The binder covered a patch of lactoylglutathione lyase made of β-strands and their flanking loops, where aromatic and aliphatic side chains lay among charged and polar ones.

Target sequence: MIDHLGISVSNVTQAKTFYTSALAPLGYSLIIEFDGTQPGGFIGAGYGVAPKPDFWIAQGKPQLPPVHVAFRATTRAEVAAFHAAALAAGGKDNGGPGLRPHYHPNYYGAFVLDADGNNIEAVCHAPE

Starting minibinder, 84 residues: SNLISKQSRRLLKFLEGQFSKKEMEEMVRAAARGKKGEKFLRKKHKELLKRSKALDPFDEEQKEKMFLAFKSALEELAKDRAAQ

Folding the sequences together gives this model.
């Protein structure tokens, strides 16, 4: 299993708005942020289930091609809430909440692009 | 207090979640010693990165910038305590 993940984003302020809203339905919160006002000027944020962050964003050059990241959701309602929150926070729709039977019968997923074109997914595998 | 910035309060709260009270006091005392305490603070920063991997997705330049941010927050706390 993945222990942690970090991505570079072109604008951390904008990405914070997106990821804070999008990941909240999945039980994630903003654990730590660096706003660039300290010596060194680091700008970034760590998300996870308190107190440990496992998903990081940092100011820098975005990955090209953009990355795909899927977060595990416990329920289909969480997948739908992720999609709505991500869109409301400025994400670009890349696939609404729904079954993807090509993967398997209970694959229920939603996809939203962040401002750098990263394809962010929430997926639930549990039966209804 | 007035001597600890809002950003430093956030960083200190994070550190308090990662280290024991005794470890936090050791780090604050090291920060109060300036350059003489920096080696200890760098050891603790490496321990932080290793212990939870909470800050370890980035290159060495970003890790150094993170260290400087944590060091600054601990220095502010040390100054605040000395002023009380």
């Amino acid at each position: 299993m993945i222990d942690h993940l970090g991505i570079s984003v072109s604008n951390v302020t904008q990405a914070k708005t997106f990821y804070t809203s999008a990941l909240a339905p999945l039980g994630y919160s903003l654990i730590i942020e660096f706003d660039g006002t300290q010596p060194g000027g680091f700008i970034g944020a760590g998300y996870g289930v308190a107190p440990k962050p496992d998903f990081w964003i940092a100011q820098g050059k975005p990955q090209l091609p953009p990355v795909h990241v899927a977060f595990r959701a416990t329920t289909r309602a969480e997948v739908a809430a992720f999609h709505a929150a991500a869109l409301a926070a400025g994400g670009k729709d890349n696939g609404g909440p729904g079954l993807r039977p090509h993967y398997h019968p209970n694959y229920y997923g939603a996809f939203v692009l962040d401002a750098d074109g990263n394809n962010i997914e929430a997926v639930c595998h549990a039966p209804e | 207090s007035n001597l600890i910035s809002k950003q430093s309060r956030r960083l200190l709260k994070f550190l308090e979640g990662q280290f024991s009270k005794k470890e936090m006091e050791e780090m604050v005392r090291a920060a109060a010693r300036g350059k003489k305490g920096e080696k200890f603070l760098r050891k603790k920063h490496k321990e932080l990165l290793k212990r939870s991997k909470a800050l370890d997705p980035f290159d060495e330049e970003q890790k150094e910038k993170m260290f400087l941010a944590f060091k600054s927050a601990l220095e502010e706390l040390a100054k605040d305590r000395a002023a009380q």

The binder's helix 1 ran along the target strand from I31 to F34, its loop after helix 3 crossed target W56, and its helix 4 lay against target F34 and the loop from Q38 to F42. All structures and binding effects here were computed, and none was tested experimentally.

## Mutant 1: K65L+A69S

K65L+A69S was predicted to bind worse than the starting design. In helix 4, binder K65 had rested against target G40 and F42, and A69 against target F34 and Q38. The mutant could not be placed reliably, so its contacts were unknown. A hydroxyl beside a phenyl ring may have been unfavorable, but either mutation could have been responsible.

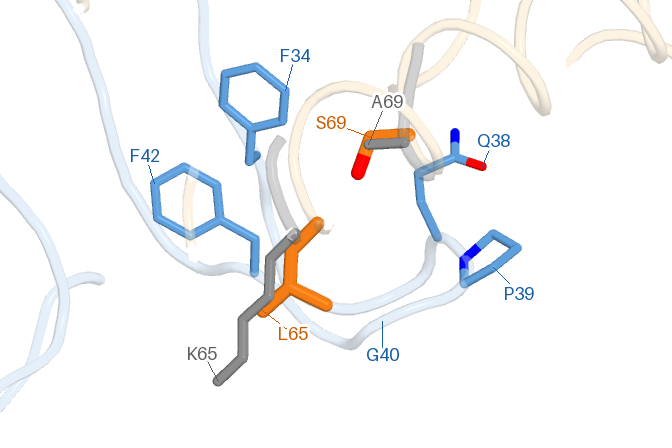
K65L and A69S are shown with old side chains in gray, new ones in orange, and target F34, Q38, P39, G40 and F42 in blue. In every panel, a dashed line is a polar contact in that particular model; a bond that most other predictions lack is treated as absent in the text.

## Mutant 2: K65T+A69I

The binder with K65T+A69I was expected to bind far less avidly than the working design, still the starting sequence. Again no dependable pose emerged. Threonine lacks the long stem that lysine had laid on target F42, and isoleucine may have crowded target F34, although the two effects could not be separated.

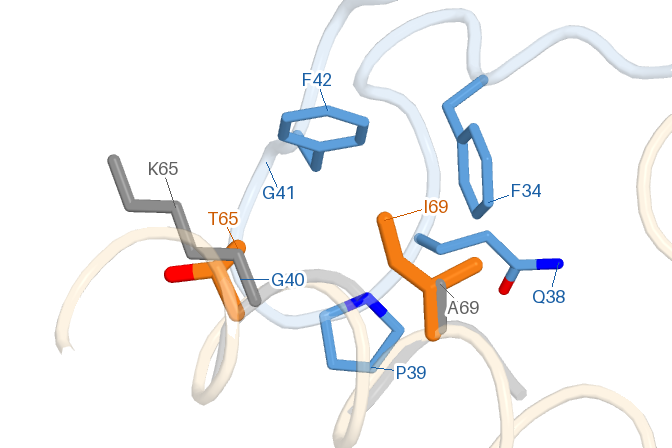
K65T and A69I are overlaid on the earlier pose, beside target F34 and Q38 through F42.

## Mutant 3: P57V

With P57V, predicted binding came out far stronger than for the working design. The proline in the binder's loop had touched target G6, whereas valine settled against target W56. A branched aliphatic group suits an indole surface, and removing the proline ring may also have let the loop sit more comfortably. P57V was carried forward.

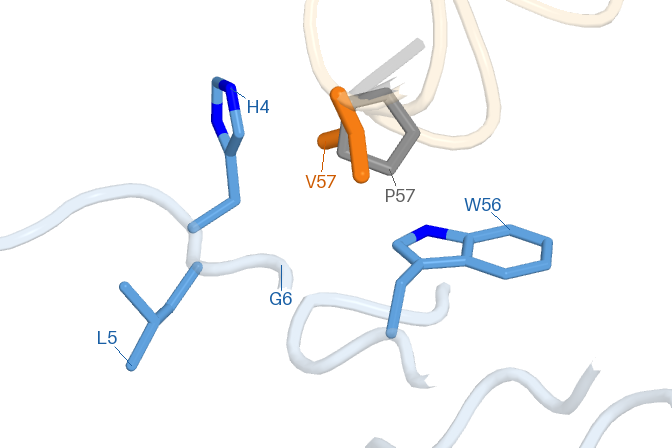
P57V is shown with target H4, L5, G6 and W56.

## Mutant 4: A73I

Where A73I was made, modeled affinity fell sharply. Binder A73, in helix 4, had only grazed target Q38, and isoleucine found no lasting partner on the target. Meanwhile binder V57 lost its contact with target W56. The extra bulk may have shifted how the binder sat, but the local contacts did not explain so large a loss.

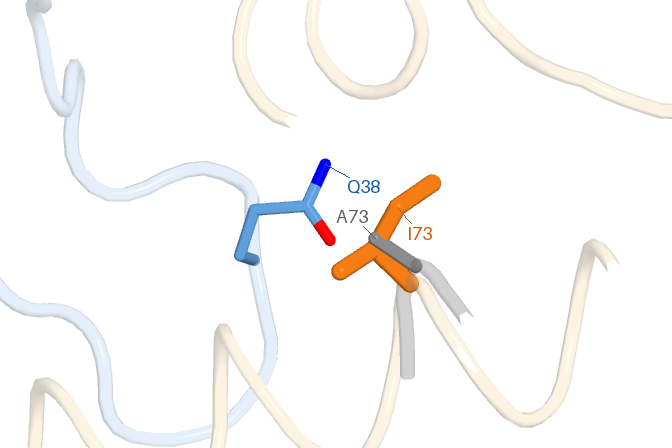
A73I is shown beside target Q38.

## Mutant 5: K53P+L68I

Against the working design, K53P+L68I was computed to be far worse, and its placement was uncertain. Binder K53 had contacted target D3, H4 and D54, with a salt bridge to D3 and a backbone hydrogen bond to target W56. Proline has neither the charge nor a backbone NH, which may have mattered. The second mutation could also have disturbed the fit of binder L68 on target P39 and G40.

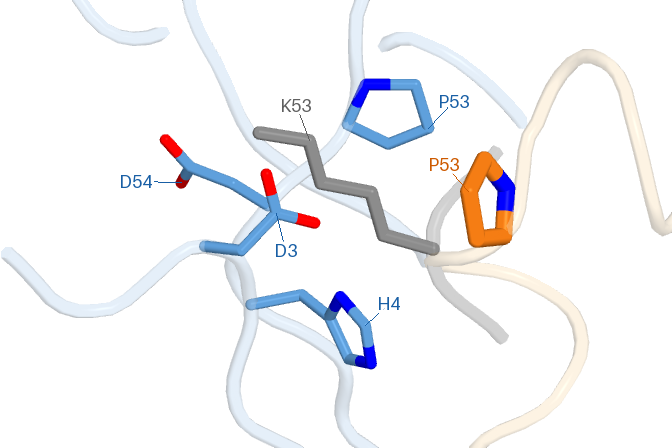
K53P is shown with target D3, H4, P53 and D54.

## Mutant 6: A54P

The A54P binder was predicted to hold the target much less tightly than the working design. In the loop, alanine had touched target W56. Proline kept that contact and added a backbone hydrogen bond to it, plus packing on target H4 and P53. Binder L55, V57 and F70 gained contacts too.

However, binder Q18 and R51 lost their hydrogen bonds to target K52, and binder S52 left target P53. The constrained backbone probably rearranged the loop at a cost that the new contacts did not repay.

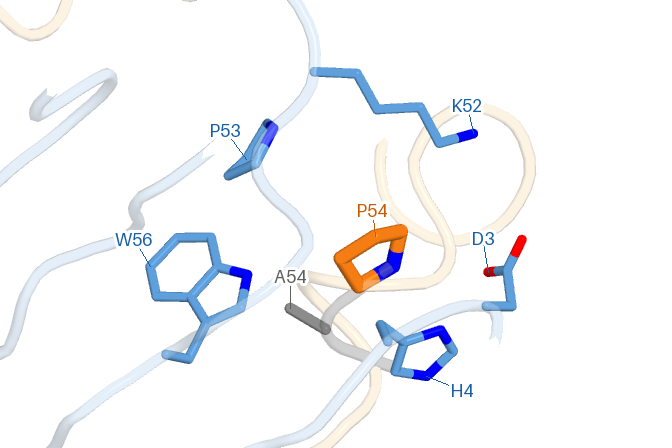
A54P is shown among target D3, H4, K52, P53 and W56.

## Mutant 7: R51Q+M66N

With R51Q+M66N, computed binding came out much weaker, and no trustworthy complex was obtained. Binder R51, in helix 3, had bonded to target K52 through its backbone, which glutamine could in principle still do. Binder M66 had lain against target F34 and F42, so a short, polar amide facing those rings was the likelier cause, though it was not tested alone.

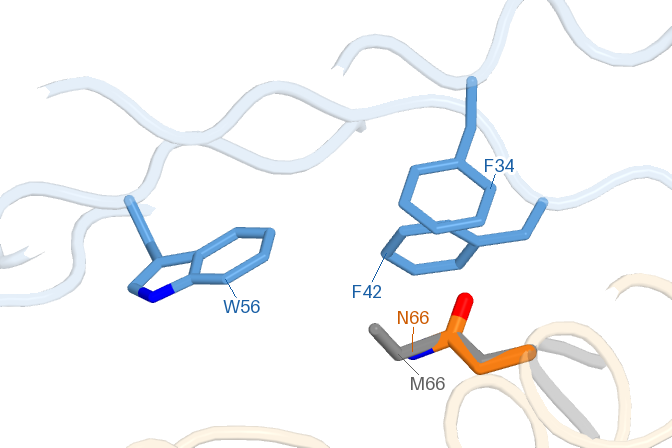
M66N is overlaid on the earlier pose, with target F34, F42 and W56.

## Mutant 8: Q18F

Where Q18F was introduced, predicted affinity slipped. In helix 1, glutamine had hydrogen-bonded to target K52 and the backbone of target P51. Phenylalanine could make neither bond and simply leaned on K52, which also lost its bond to the backbone of binder R51. A rigid aromatic ring may have fitted this target loop poorly.

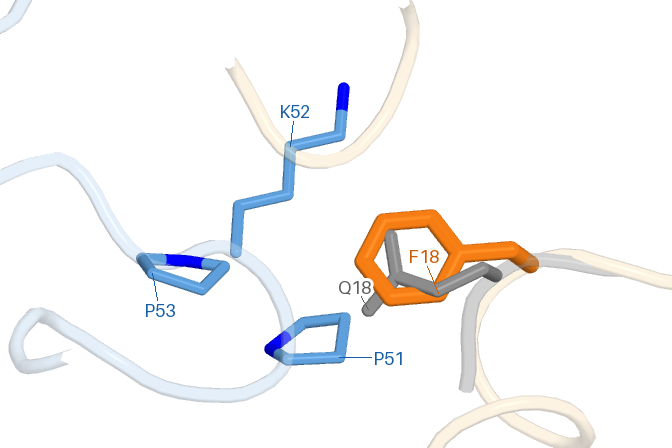
Q18F is shown beside target P51, K52 and P53.

## Mutant 9: F58Y+M66D

The prediction for F58Y+M66D was far worse than for the working design. Binder F58 had nestled against target F42, W56 and A58, with binder M66 on target F34 and F42. The mutant had no well-defined pose. Burying a carboxylate among aromatic rings is costly and plausibly contributed, while the effect of the tyrosine hydroxyl remained unknown.

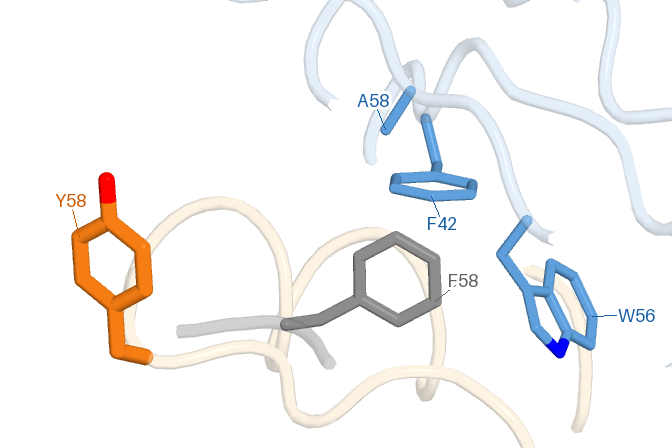
F58Y is overlaid on the earlier pose, with target F42, W56 and A58.

## Mutant 10: Q18M+F58R

The binder carrying Q18M+F58R was expected to bind far less avidly than the working design, and could not be positioned with confidence. Arginine would have brought charge into the hydrophobic site at target F42, W56 and A58. That seemed more damaging than giving up the hydrogen bonds of binder Q18, but the pair left the question open.

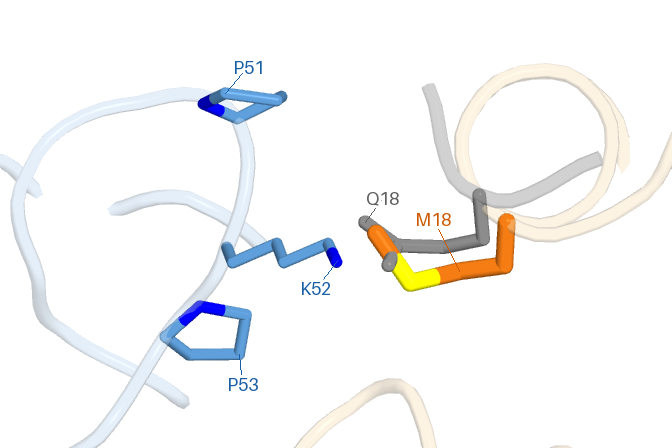
Q18M is shown with target P51, K52 and P53.

## Mutant 11: R10K+K53N

With R10K+K53N, modeled binding came out stronger than for the working design. Binder K10 preserved arginine's packing and salt bridge with target E33. Binder N53 gave up the salt bridge to target D3, but hydrogen-bonded to target H4 and the backbone of target P53, and kept its backbone bond to target W56.

Elsewhere, binder M66 reached target W56 as V57 left it, and binder Q18 lost its bond to target K52. The short amide's new bonds offered a plausible explanation, though neither mutation was isolated. Both were kept.

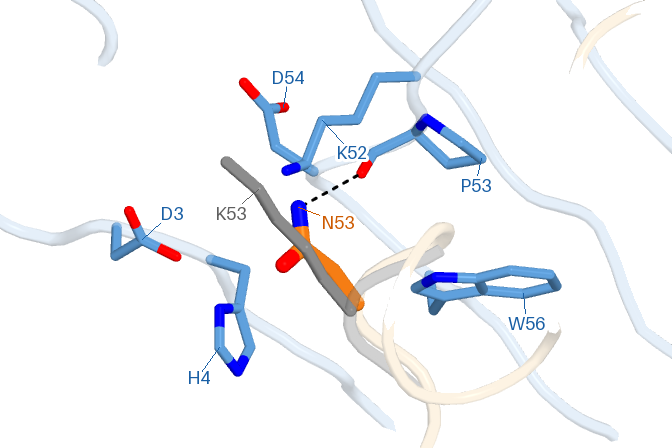
K53N is shown among target D3, H4, K52, P53, D54 and W56.

## Mutant 12: F14I

Where F14I was made, computed affinity dropped steeply. The phenyl ring on helix 1 had spanned target I31, I32 and P53, while isoleucine reached only I32. Binder L11 also came off target F34, although binder A69 gained a backbone bond to target Q38. Hydrophobicity alone was apparently insufficient without the ring's reach from strand to loop.

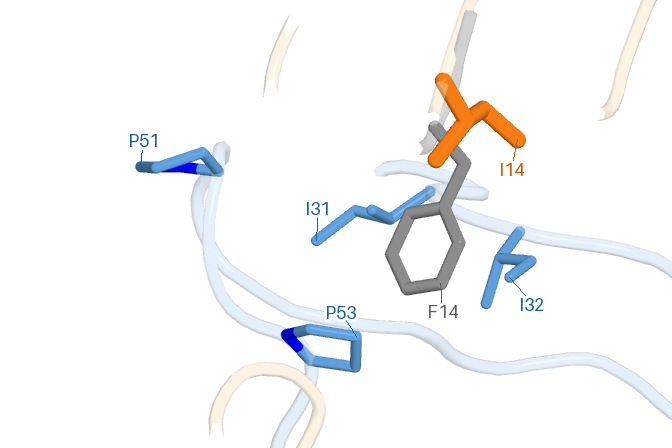
F14I is shown with target I31, I32, P51 and P53.

## Mutant 13: V57T+F58N

V57T+F58N was predicted to be far worse than the working design and gave no reliable pose. Binder V57 had by then been resting on target G6, with binder F58 on target F42, W56 and A58. Both mutations added polarity, and asparagine also removed a ring, probably leaving this nonpolar surface poorly covered.

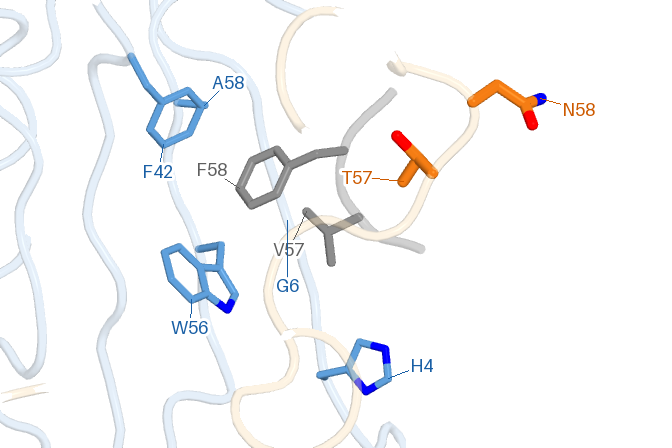
V57T and F58N are overlaid on the earlier pose, with target H4, G6, F42, W56 and A58.

## Mutant 14: L11S+F14L

The L11S+F14L binder was expected to bind much more weakly than the working design. Binder L11 had covered target I32 and F34, whereas serine made a hydrogen bond to target Q38. Leucine at binder position 14 retained target I32 but lost I31 and P53. The new polar bond evidently could not make up for thinner packing along helix 1.

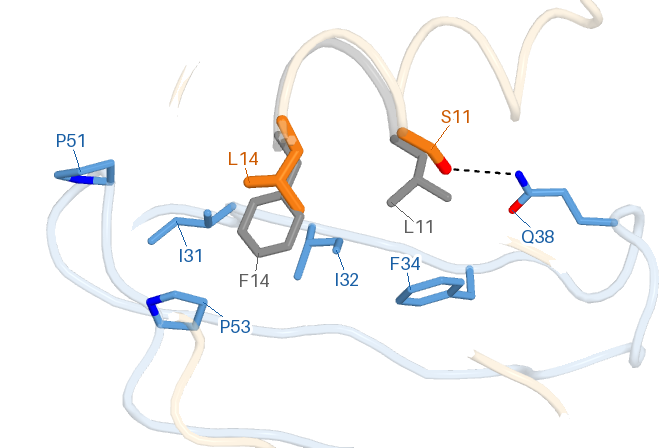
L11S and F14L are shown with target I31, I32, F34, Q38, P51 and P53.

## Mutant 15: Q18L+L55Y

With Q18L+L55Y, predicted binding came out stronger. Binder L18 replaced a hydrogen bond to the backbone of target P51 with packing against that residue, whose nonpolar ring suits leucine. At binder loop position 55, neither leucine nor tyrosine touched the target consistently. The contacts pointed to L18, but an indirect contribution from Y55 remained possible. Both entered the working design.

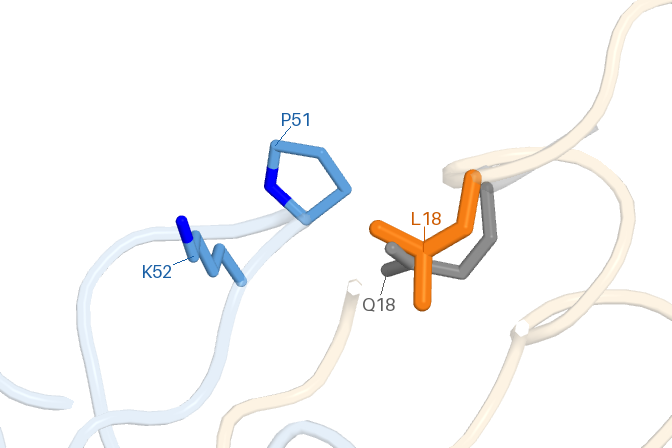
Q18L is shown beside target P51 and K52.

## Mutant 16: L18W+N53W

Where L18W+N53W was introduced, modeled affinity fell a long way. Binder W18 kept target P51 and added K52. Binder W53 lay on target D3 and K52 and made a backbone bond to target H4, but lacked asparagine's bonds to target P53 and W56. Binder S52 lost those same partners, and binder L11 left target I32, suggesting that the added bulk displaced neighboring contacts.

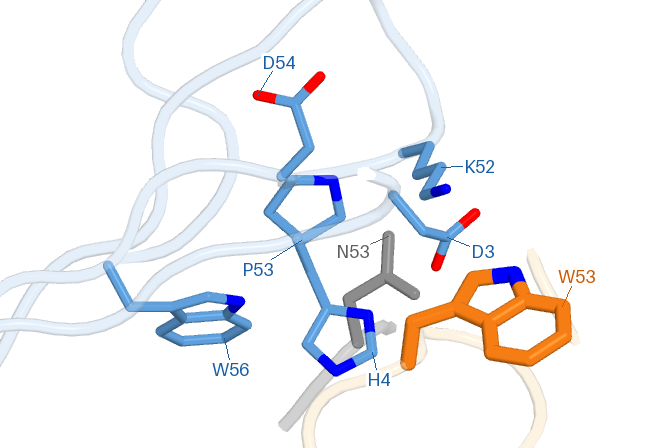
N53W is shown among target D3, H4, K52, P53, D54 and W56.

## Mutant 17: F14V+R51H

F14V+R51H was computed to bind worse than the working design. Valine held target I32 but not I31 or P53, while binder position 51 only brushed target K52 before and after. Binder L18 also lost target P51, and binder V57 lost target G6. As with the other aliphatic replacements of F14, the missing ring was the probable cause.

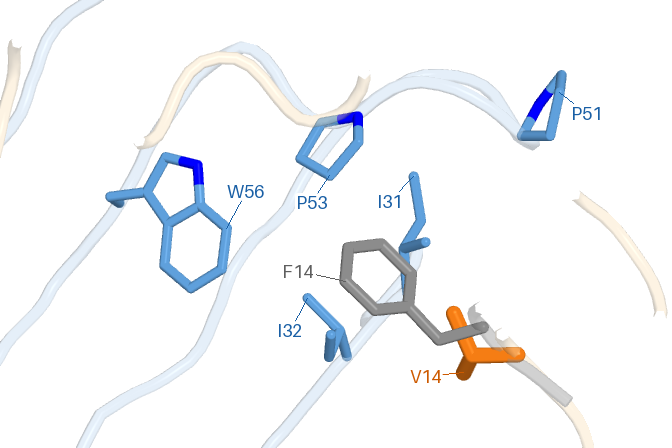
F14V is shown with target I31, I32, P51, P53 and W56.

## The final design and the target's preferences

The best design was mutant 15, carrying R10K+Q18L+K53N+L55Y+P57V. It was predicted to bind far better than the start, with a confidently modeled interface.

Final sequence: SNLISKQSRKLLKFLEGLFSKKEMEEMVRAAARGKKGEKFLRKKHKELLKRSNAYDVFDEEQKEKMFLAFKSALEELAKDRAAQ

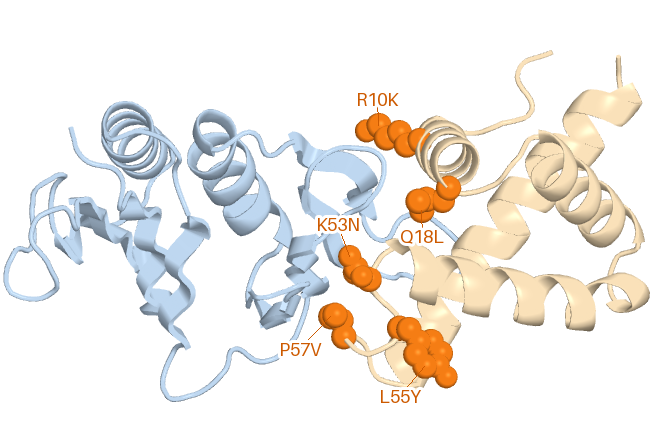
The final complex is shown with the target in pale blue, the binder in pale orange, and side chains that differ from the start as orange spheres.

The predictions favored a binder with a hydrophobic center: L11 on target I32 and F34, an aromatic F14 bridging target I31, I32 and P53, and F58 and M66 against the cluster of target F34, F42 and W56. Valine in place of proline at binder position 57 was the only gain traced to a single mutation. Around that center, paired mutations supported a positive charge at 10 facing target E33, a compact hydrogen-bonding amide at 53 beside target H4, and leucine at 18 on target P51.

The predictions disfavored smaller aliphatic residues at binder position 14, phenylalanine at 18, proline at 54 and isoleucine at 73. With less certainty, because the mutations came in pairs, they also argued against polar or charged residues at 11, 58 and 66, proline or tryptophan at 53, and replacing K65 and A69 where helix 4 lay close against the target.